The target was the HTH-type transcriptional regulator Xre from Paenibacillaceae.

Target sequence: MTMGDRLRELRLRKSLSQEDVAKQIGITRSAYSHYEINNRQPVYETLKKLAVLFQVSLDYIIGGEPSKPETPVTPEAIEIIRILNSMDQDKRKQSIDRMMAVIRQAD

Starting nanobody, numbered sequentially along the chain: EVQLAESGGGLVEPGGSLRLSCAASGRAFSNYDIGWGRQAPGKQRELVATILTSGKTYYVDSVKGRFTISRDNAKNTVYLQMNSLKPEDTAVYYCNAEGVTKGEVDAESWGQGTQVTVSS

A model of the two together, with the target as the first chain:
């Protein structure tokens, strides 16, 4: 399994088109498509962005070792993250501050 | 370059089924990953299902267990079987082809779209 094959699998597991990935990391769809067929190799900066986008290690992208979530995420935590990600940056920060205050009081 | 033609859309009641077809013409159908995207009014187009040249399939979570993508290389056709349809599945469905070989890597095509409407 090549680096390009891993990139394609990671992308499709997130239901993203090649254009979606390219836009998110600031490159053209054509450049990204060539990474998936191993016709070009991404530079280190691009690999870092792909690792962040796909939520995997650079070692997985480059080396091919399976990556598993190391910390289980509860369904409640997933829902909270989804709601926070739908907010703009200012509202998200404000909401997190309020939530942290509530959590600290409950301890 | 591959040209794509969708068919099979229509009006169906909730819980019903439809089968979409994507007929491909042009060269080397076997060198393309084929998928379906959909665009509901006022929303961005989302990728729904993809079938690789290897036959491996991927689905967005909202359709897993209800939709099945398949390909028939002899007929140059990809199908999307949509079961247990819901009003939120209402959208224009587009077929998509992405080239996966060196000669086809820059090739991407979307069809004209077929309307699927799920309402009582």
């Amino acid at each position: 399994m090549t680096m390009g094959d891993r990139l394609r699998e990671l992308r499709l597991r997130k239901s993203l088109s090649q254009e979606d990935v390219a836009k998110q990391i600031g490159i053209t769809r054509s450049a990204y498509s060539h990474y998936e067929i191993n016709n070009r190799q991404p530079v280190y900066e691009t690999l870092k962005k792909l690792a962040v986008l796909f939520q995997v290690s650079l070692d997985y992208i480059i080396g091919g070792e399976p990556s598993k979530p190391e910390t289980p995420v509860t369904p409640e935590a997933i829902e909270i993250i989804r709601i926070l990600n739908s907010m703009d940056q200012d509202k998200r920060k404000q909401s997190i501050d309020r939530m942290m205050a509530v959590i600290r009081q409950a301890d | 370059e591959v040209q794509l033609a969708e068919s099979g859309g229509g009006l169906v009641e909730p819980g019903g089924s439809l089968r979409l077809s994507c007929a491909a013409s042009g060269r080397a159908f076997s060198n393309y990953d084929i998928g379906w995207g959909r665009q509901a009014p006022g929303k961005q187009r989302e990728l729904v299902a993809t079938i690789l040249t290897s036959g491996k399939t991927y689905y967005v979570d909202s359709v897993k267990g209800r939709f099945t993508i398949s390909r028939d290389n002899a007929k140059n056709t990809v199908y999307l079987q949509m079961n247990s349809l819901k009003p939120e599945d209402t959208a224009v469905y587009y077929c998509n082809a992405e080239g996966v070989t060196k000669g086809e890597v820059d090739a991407e095509s979307w069809g004209q779209g077929t309307q699927v409407t799920v309402s009582s």

All structures and binding outcomes described here were predicted by computation, not measured.

## Mutant 1: V105F

V105F, in CDR3, was disfavored by the calculation relative to the starting design. V105 had rested against S33, H34 and I37 on a target helix, with a backbone hydrogen bond to S33. Phenylalanine only grazed I37, and binder E98 now lay near the like-charged target E36. The ring was probably too bulky to settle where valine had.

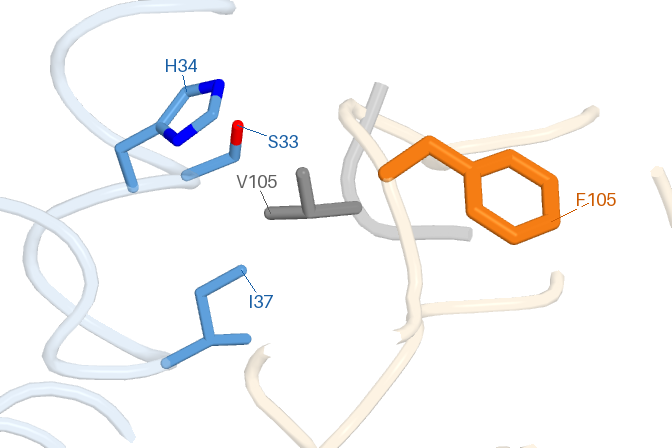
V105F, with the old side chain in gray, the new one in orange, and target S33, H34 and I37 in blue. The close-ups each come from a single predicted structure, whose polar contacts are dashed; a bond that most other predictions lack is treated as absent in the text.

## Mutant 2: Y58M/A107S

The calculation strongly disfavored Y58M/A107S. In CDR2, Y58 had lain across target E9, L12 and R13, whereas A107 in CDR3 had hardly reached target R29. The mutant could not be placed reliably on the target. Losing the broad aromatic face was a plausible cause, although the serine may also have contributed.

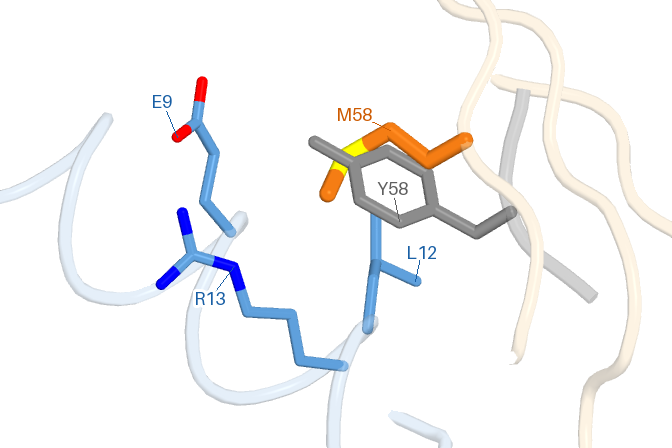
Y58M beside target E9, L12 and R13.

## Mutant 3: T50F/V105L

T50F/V105L was heavily disfavored. T50 in CDR2 had contacted target L12, and V105 had fitted against target S33, H34 and I37. No dependable complex emerged for the mutant. Both substitutions enlarged a compact, beta-branched residue already touching the target, so either might have caused crowding.

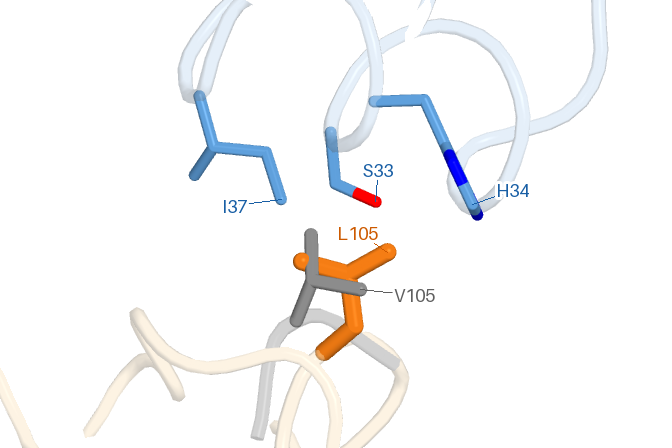
V105L with target S33, H34 and I37.

## Mutant 4: Y58R

The single substitution Y58R was strongly disfavored by the calculation. It removed the ring that had covered target E9, L12 and R13, and left the binding geometry uncertain. Arginine could in principle pair with E9, but it would also bring positive charge toward R13 and cover the hydrophobic L12 poorly. This patch appeared to suit an aromatic side chain better.

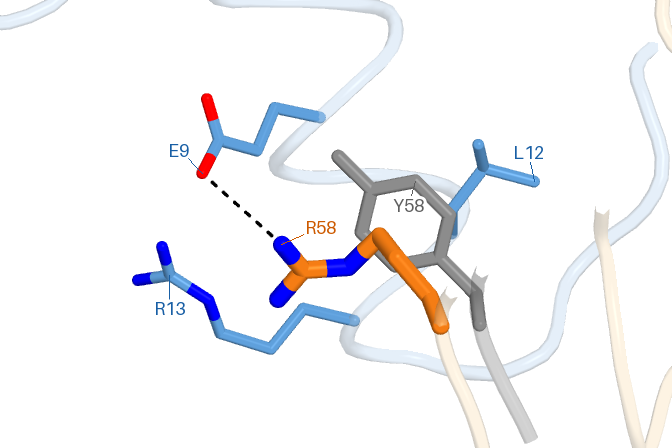
Y58R near target E9, L12 and R13.

## Mutant 5: L52I

The calculation favored L52I in CDR2. Leucine had leaned on target L12, whereas isoleucine lay against target R8, which binder V100 now contacted too. The two isomers differ in where they branch, so the gain probably came from shape. Although arginine ends in a charge, its aliphatic stem offers a surface for nonpolar packing. This mutant became the working design.

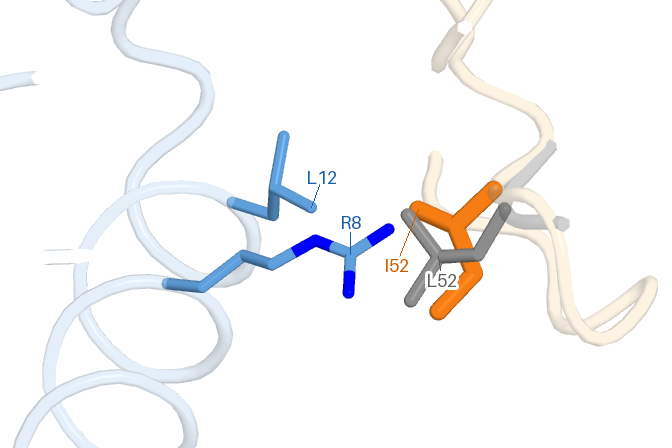
L52I with target R8 and L12.

## Mutant 6: I52F/V100P

Against the new working design, I52F/V100P was strongly disfavored. Both I52 and the CDR3 residue V100 had touched target R8, and the mutant gave no trustworthy arrangement for comparison. Phenylalanine may have overfilled the space, or proline may have bent CDR3 unfavorably by restricting its backbone.

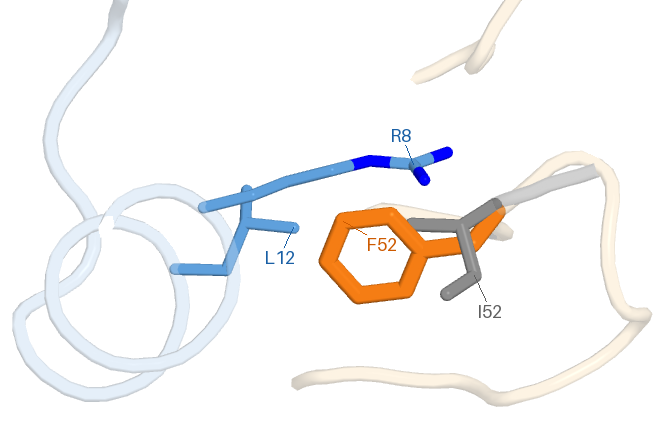
I52F laid onto the earlier design's pose, with target R8 and L12.

## Mutant 7: I52L/V105M

I52L/V105M was disfavored by a wide margin. The working design had set I52 against target R8 and V105 against target S33, H34 and I37, but the mutant's contacts could not be established. Restoring leucine undid the earlier gain, so the decline could not be assigned to methionine alone, though its length may have fitted poorly against the helix.

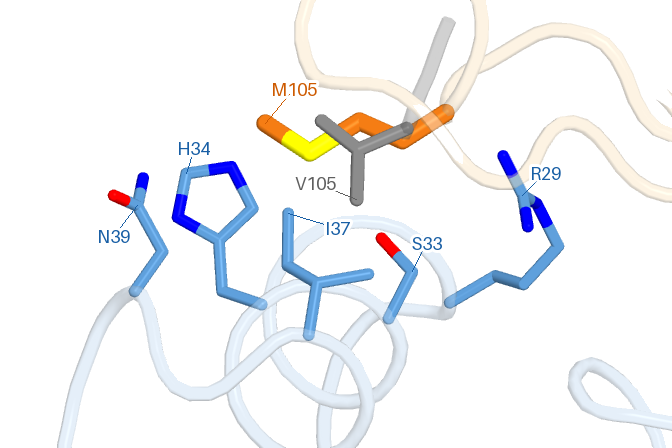
V105M among target R29, S33, H34, I37 and N39.

## Mutant 8: V105F with I52

V105F, now made in the design carrying I52, was disfavored by the calculation. This time phenylalanine kept the backbone hydrogen bond to target S33 and the contacts with H34 and I37, giving up only the packing against S33. The same outcome in two backgrounds suggested that a large ring suited this position less well than valine, even when it reached the helix.

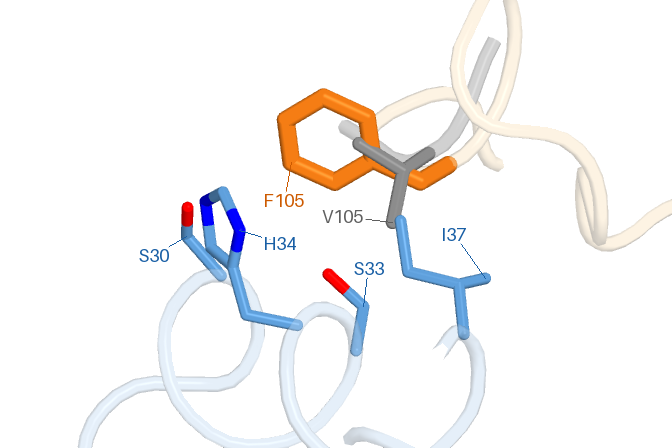
V105F beside target S30, S33, H34 and I37.

## Mutant 9: V100A/E108G

The CDR3 pair V100A/E108G was favored. Where V100 had packed against target R8, alanine only brushed R8 and I37. E108 had formed a salt bridge with target R29 but also sat near the negatively charged target E19. Glycine gave up the bridge, escaped the repulsion and scarcely touched R29. Elsewhere, binder Y58 gained a hydrogen bond to target E9.

Relief from the like charge may have outweighed the lost salt bridge, although neither substitution was tested alone. Both entered the working design.

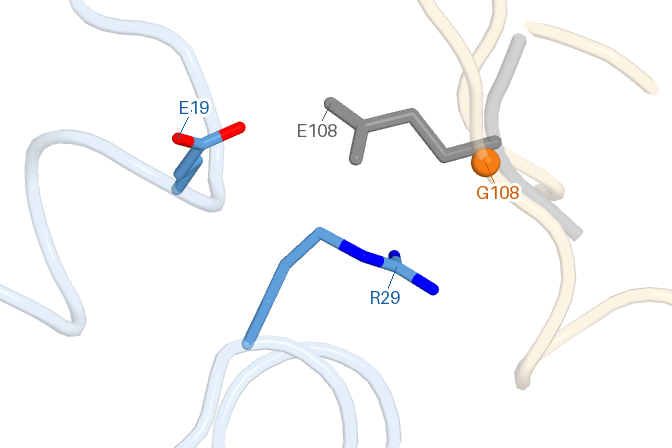
E108G with target E19 and R29.

## Mutant 10: I34M/V105A

The calculation favored I34M/V105A. Binder position 34, in CDR1, made no persistent target contact before or after. A105 kept the backbone hydrogen bond to target S33 and the packing on H34, but no longer packed against S33 or I37.

These contacts did not explain the gain. A smaller side chain might have let CDR3 settle more easily, or methionine might have adjusted the nanobody's interior. Both substitutions were carried forward.

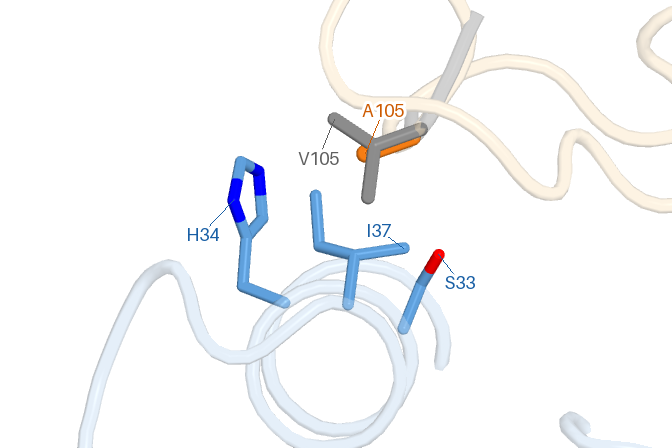
V105A next to target S33, H34 and I37.

## Mutant 11: T53W/A105N

T53W/A105N was strongly disfavored by the calculation. T53 in CDR2 had hydrogen-bonded to target R8, which tryptophan merely grazed. Compared with alanine, N105 added a backbone hydrogen bond to target R29, hydrogen bonds to S33 and H34, and packing against S33 and I37. The lost R8 bond may have mattered more, or the new bonds may not have repaid the cost of stripping water from asparagine.

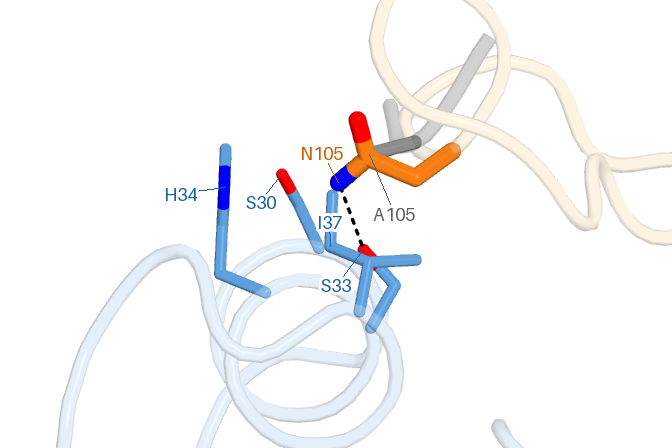
A105N with target S30, S33, H34 and I37.

## Mutant 12: D33L/T50W

The calculation heavily disfavored D33L/T50W. Binder D33 in CDR1 had formed a salt bridge with target R8, and T50 had sat against target L12. The mutant had no reliable placement. Leucine could not replace the charge pairing, and tryptophan probably needed more room than threonine had occupied, so either could have been responsible.

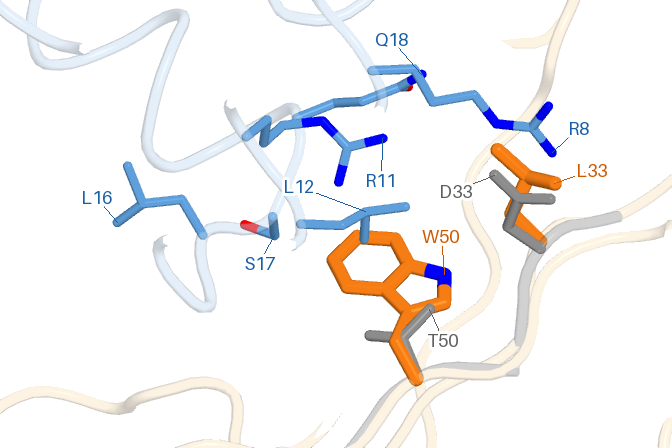
D33L/T50W laid onto the earlier design's pose, with target R8, R11, L12, L16, S17 and Q18.

## Mutant 13: D33W/T101W

With D33W/T101W, the design was strongly disfavored. The acid that had paired with target R8 was removed, while T101 in CDR3, previously just within reach of target I37, became much larger. The modelled complex was too uncertain to interpret. Both mutants lacking D33 were consistent with a useful salt bridge, but each carried another bulky substitution.

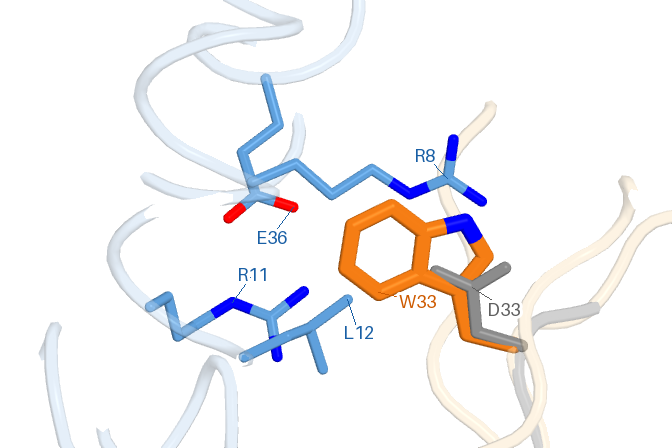
D33W laid onto the earlier design's pose, near target R8, R11, L12 and E36.

## Mutant 14: A105I/G108Y

A105I/G108Y was disfavored by a large margin. Isoleucine contacted target S33, H34 and I37 but lacked alanine's backbone hydrogen bond to S33. Tyrosine, unlike glycine, packed against target E19 and R29 and hydrogen-bonded to E19. Meanwhile, binder D106 lost its hydrogen bond to target H34, binder W110 lost its bond to target E19, and binder E98 stopped packing against target S17. The added bulk seemed to win local contacts at its neighbors' expense.

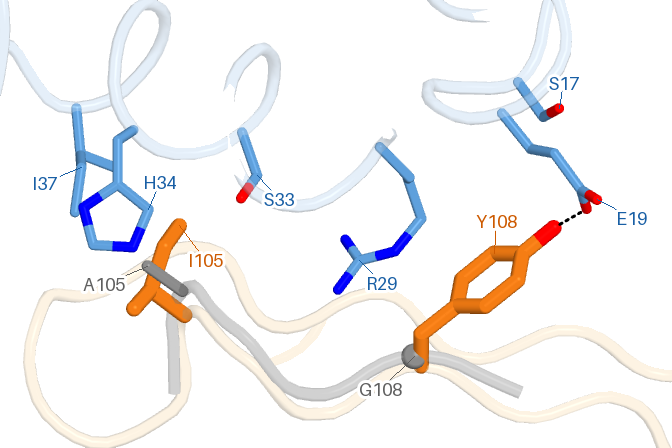
A105I/G108Y with target S17, E19, R29, S33, H34 and I37.

## Mutant 15: D106P

The calculation disfavored D106P in CDR3. Aspartate had hydrogen-bonded to target S30 and H34 and made a backbone hydrogen bond to R29. Proline retained only the backbone bond, and the adjacent binder A105 lost its hold on target S33 and H34. The cost probably reflected both the missing carboxylate and a stiffer loop.

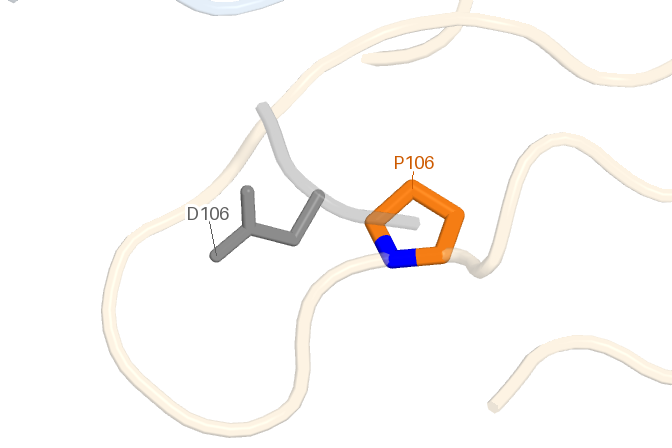
D106P, with the old binder laid onto the new pose and no target residue close enough to be drawn.

## Mutant 16: E98I/D106G

E98I/D106G was heavily disfavored by the calculation. E98 in CDR3 had formed a salt bridge with target R11, packed against S17 and Q18, and hydrogen-bonded to the Q18 backbone. D106 had engaged target R29, S30 and H34. No convincing binding mode remained, plausibly because polar anchors were removed from separate parts of the loop at once.

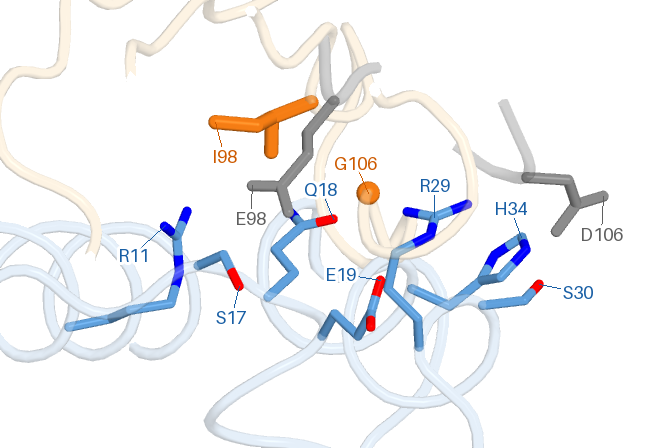
E98I/D106G laid onto the earlier design's pose, with target R11, S17, Q18, E19, R29, S30 and H34.

## Mutant 17: A100H/A105Y

The combination A100H/A105Y was disfavored. Histidine packed against target I37, which A100 had only brushed, but Y105 made no lasting contact, giving up those with target S33 and H34. Binder D106 gained a salt bridge to target R29 while losing its hydrogen bond to H34. The result fitted the earlier difficulty with rings at position 105, though histidine's share was unknown.

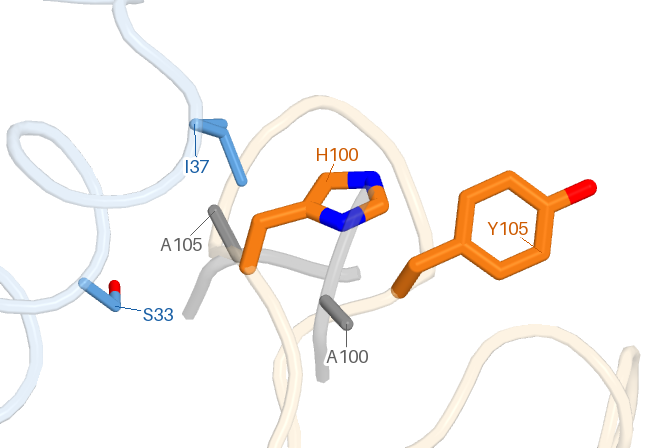
A100H/A105Y near target S33 and I37, with the old binder laid onto the new pose.

## Mutant 18: E98Q

E98Q was disfavored by the calculation. Glutamine preserved the packing against target S17 and Q18 and the hydrogen bond to the Q18 backbone, but lost the salt bridge to R11. Because the two side chains have nearly the same shape, this comparison pointed fairly directly to the value of the negative charge.

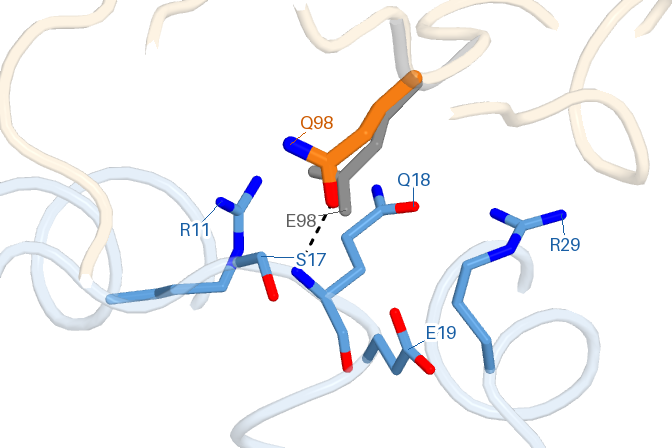
E98Q among target R11, S17, Q18, E19 and R29.

## Mutant 19: G108A

The calculation was essentially indifferent to G108A. Alanine rested against target R29, which glycine had hardly reached, and binder A105 gained a backbone hydrogen bond to the same residue. A methyl group appeared to fit here without bringing a clear benefit, and the working design kept glycine.

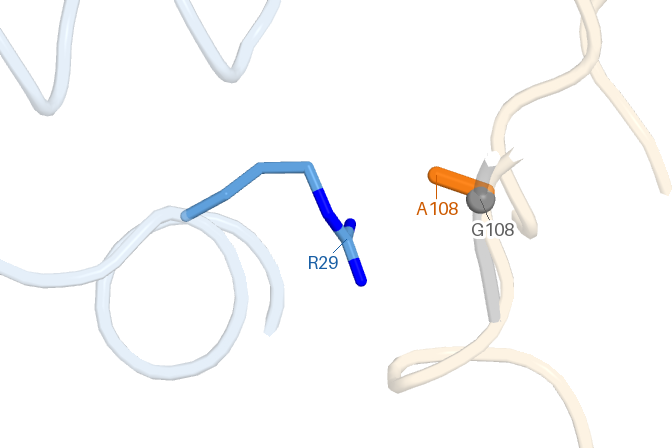
G108A beside target R29.

## The final design

The best design overall was mutant 10, carrying I34M/L52I/V100A/V105A/E108G. The calculation strongly favored it over the starting nanobody, and its interface was predicted with confidence.

Final sequence: EVQLAESGGGLVEPGGSLRLSCAASGRAFSNYDMGWGRQAPGKQRELVATIITSGKTYYVDSVKGRFTISRDNAKNTVYLQMNSLKPEDTAVYYCNAEGATKGEADAGSWGQGTQVTVSS

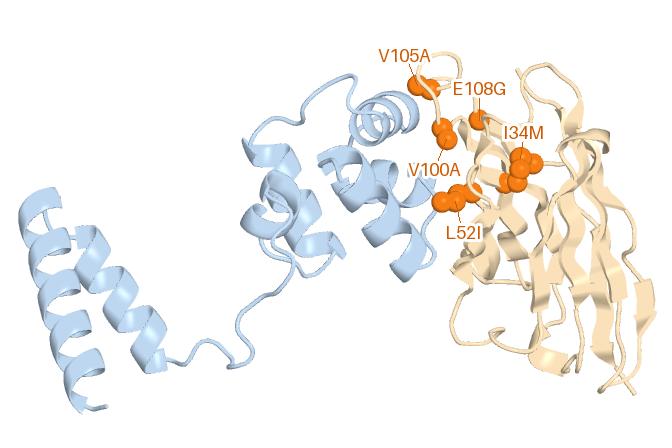
The whole final complex, with the target in pale blue, the binder in pale orange, and side chains that differ from the start as orange spheres.

## What this target wanted from a binder

The predictions favored acidic binder residues facing the target's R8 and R11. The clearest case was E98 opposite R11, where even glutamine fell short. D33 paired with R8 and T53 hydrogen-bonded to it, though these were changed only alongside other residues.

Along the same target helix, the preferred CDR2 had isoleucine at 52 against R8, a compact threonine at 50 against L12, and tyrosine at 58 across E9, L12 and R13. Other final contacts went untested: binder K56 paired with target E9, binder K102 touched target I37, framework L47 and V60 met the target loop around S15, and framework W110 hydrogen-bonded to target E19.

Against the target helix running from R29 to I37, the predictions favored a CDR3 held largely by hydrogen bonds. Binder residues 105 to 107 made backbone bonds to target S33 and R29, and the aspartate at 106 engaged target S30 and H34. Small side chains suited the surrounding binder positions: alanine at 100 and 105, and glycine or alanine at 108. The gains there came in pairs, as did the introduction of M34, so individual contributions remained unresolved.

The calculations argued most directly against phenylalanine at binder position 105, proline at 106, arginine at 58 and loss of the charge at 98. Paired substitutions also cautioned against large aromatics at 50, 52, 53 and 108, and against an acid at 108 near target E19. Overall, they favored preserving charge pairs and backbone hydrogen bonds over enlarging side chains for extra contact.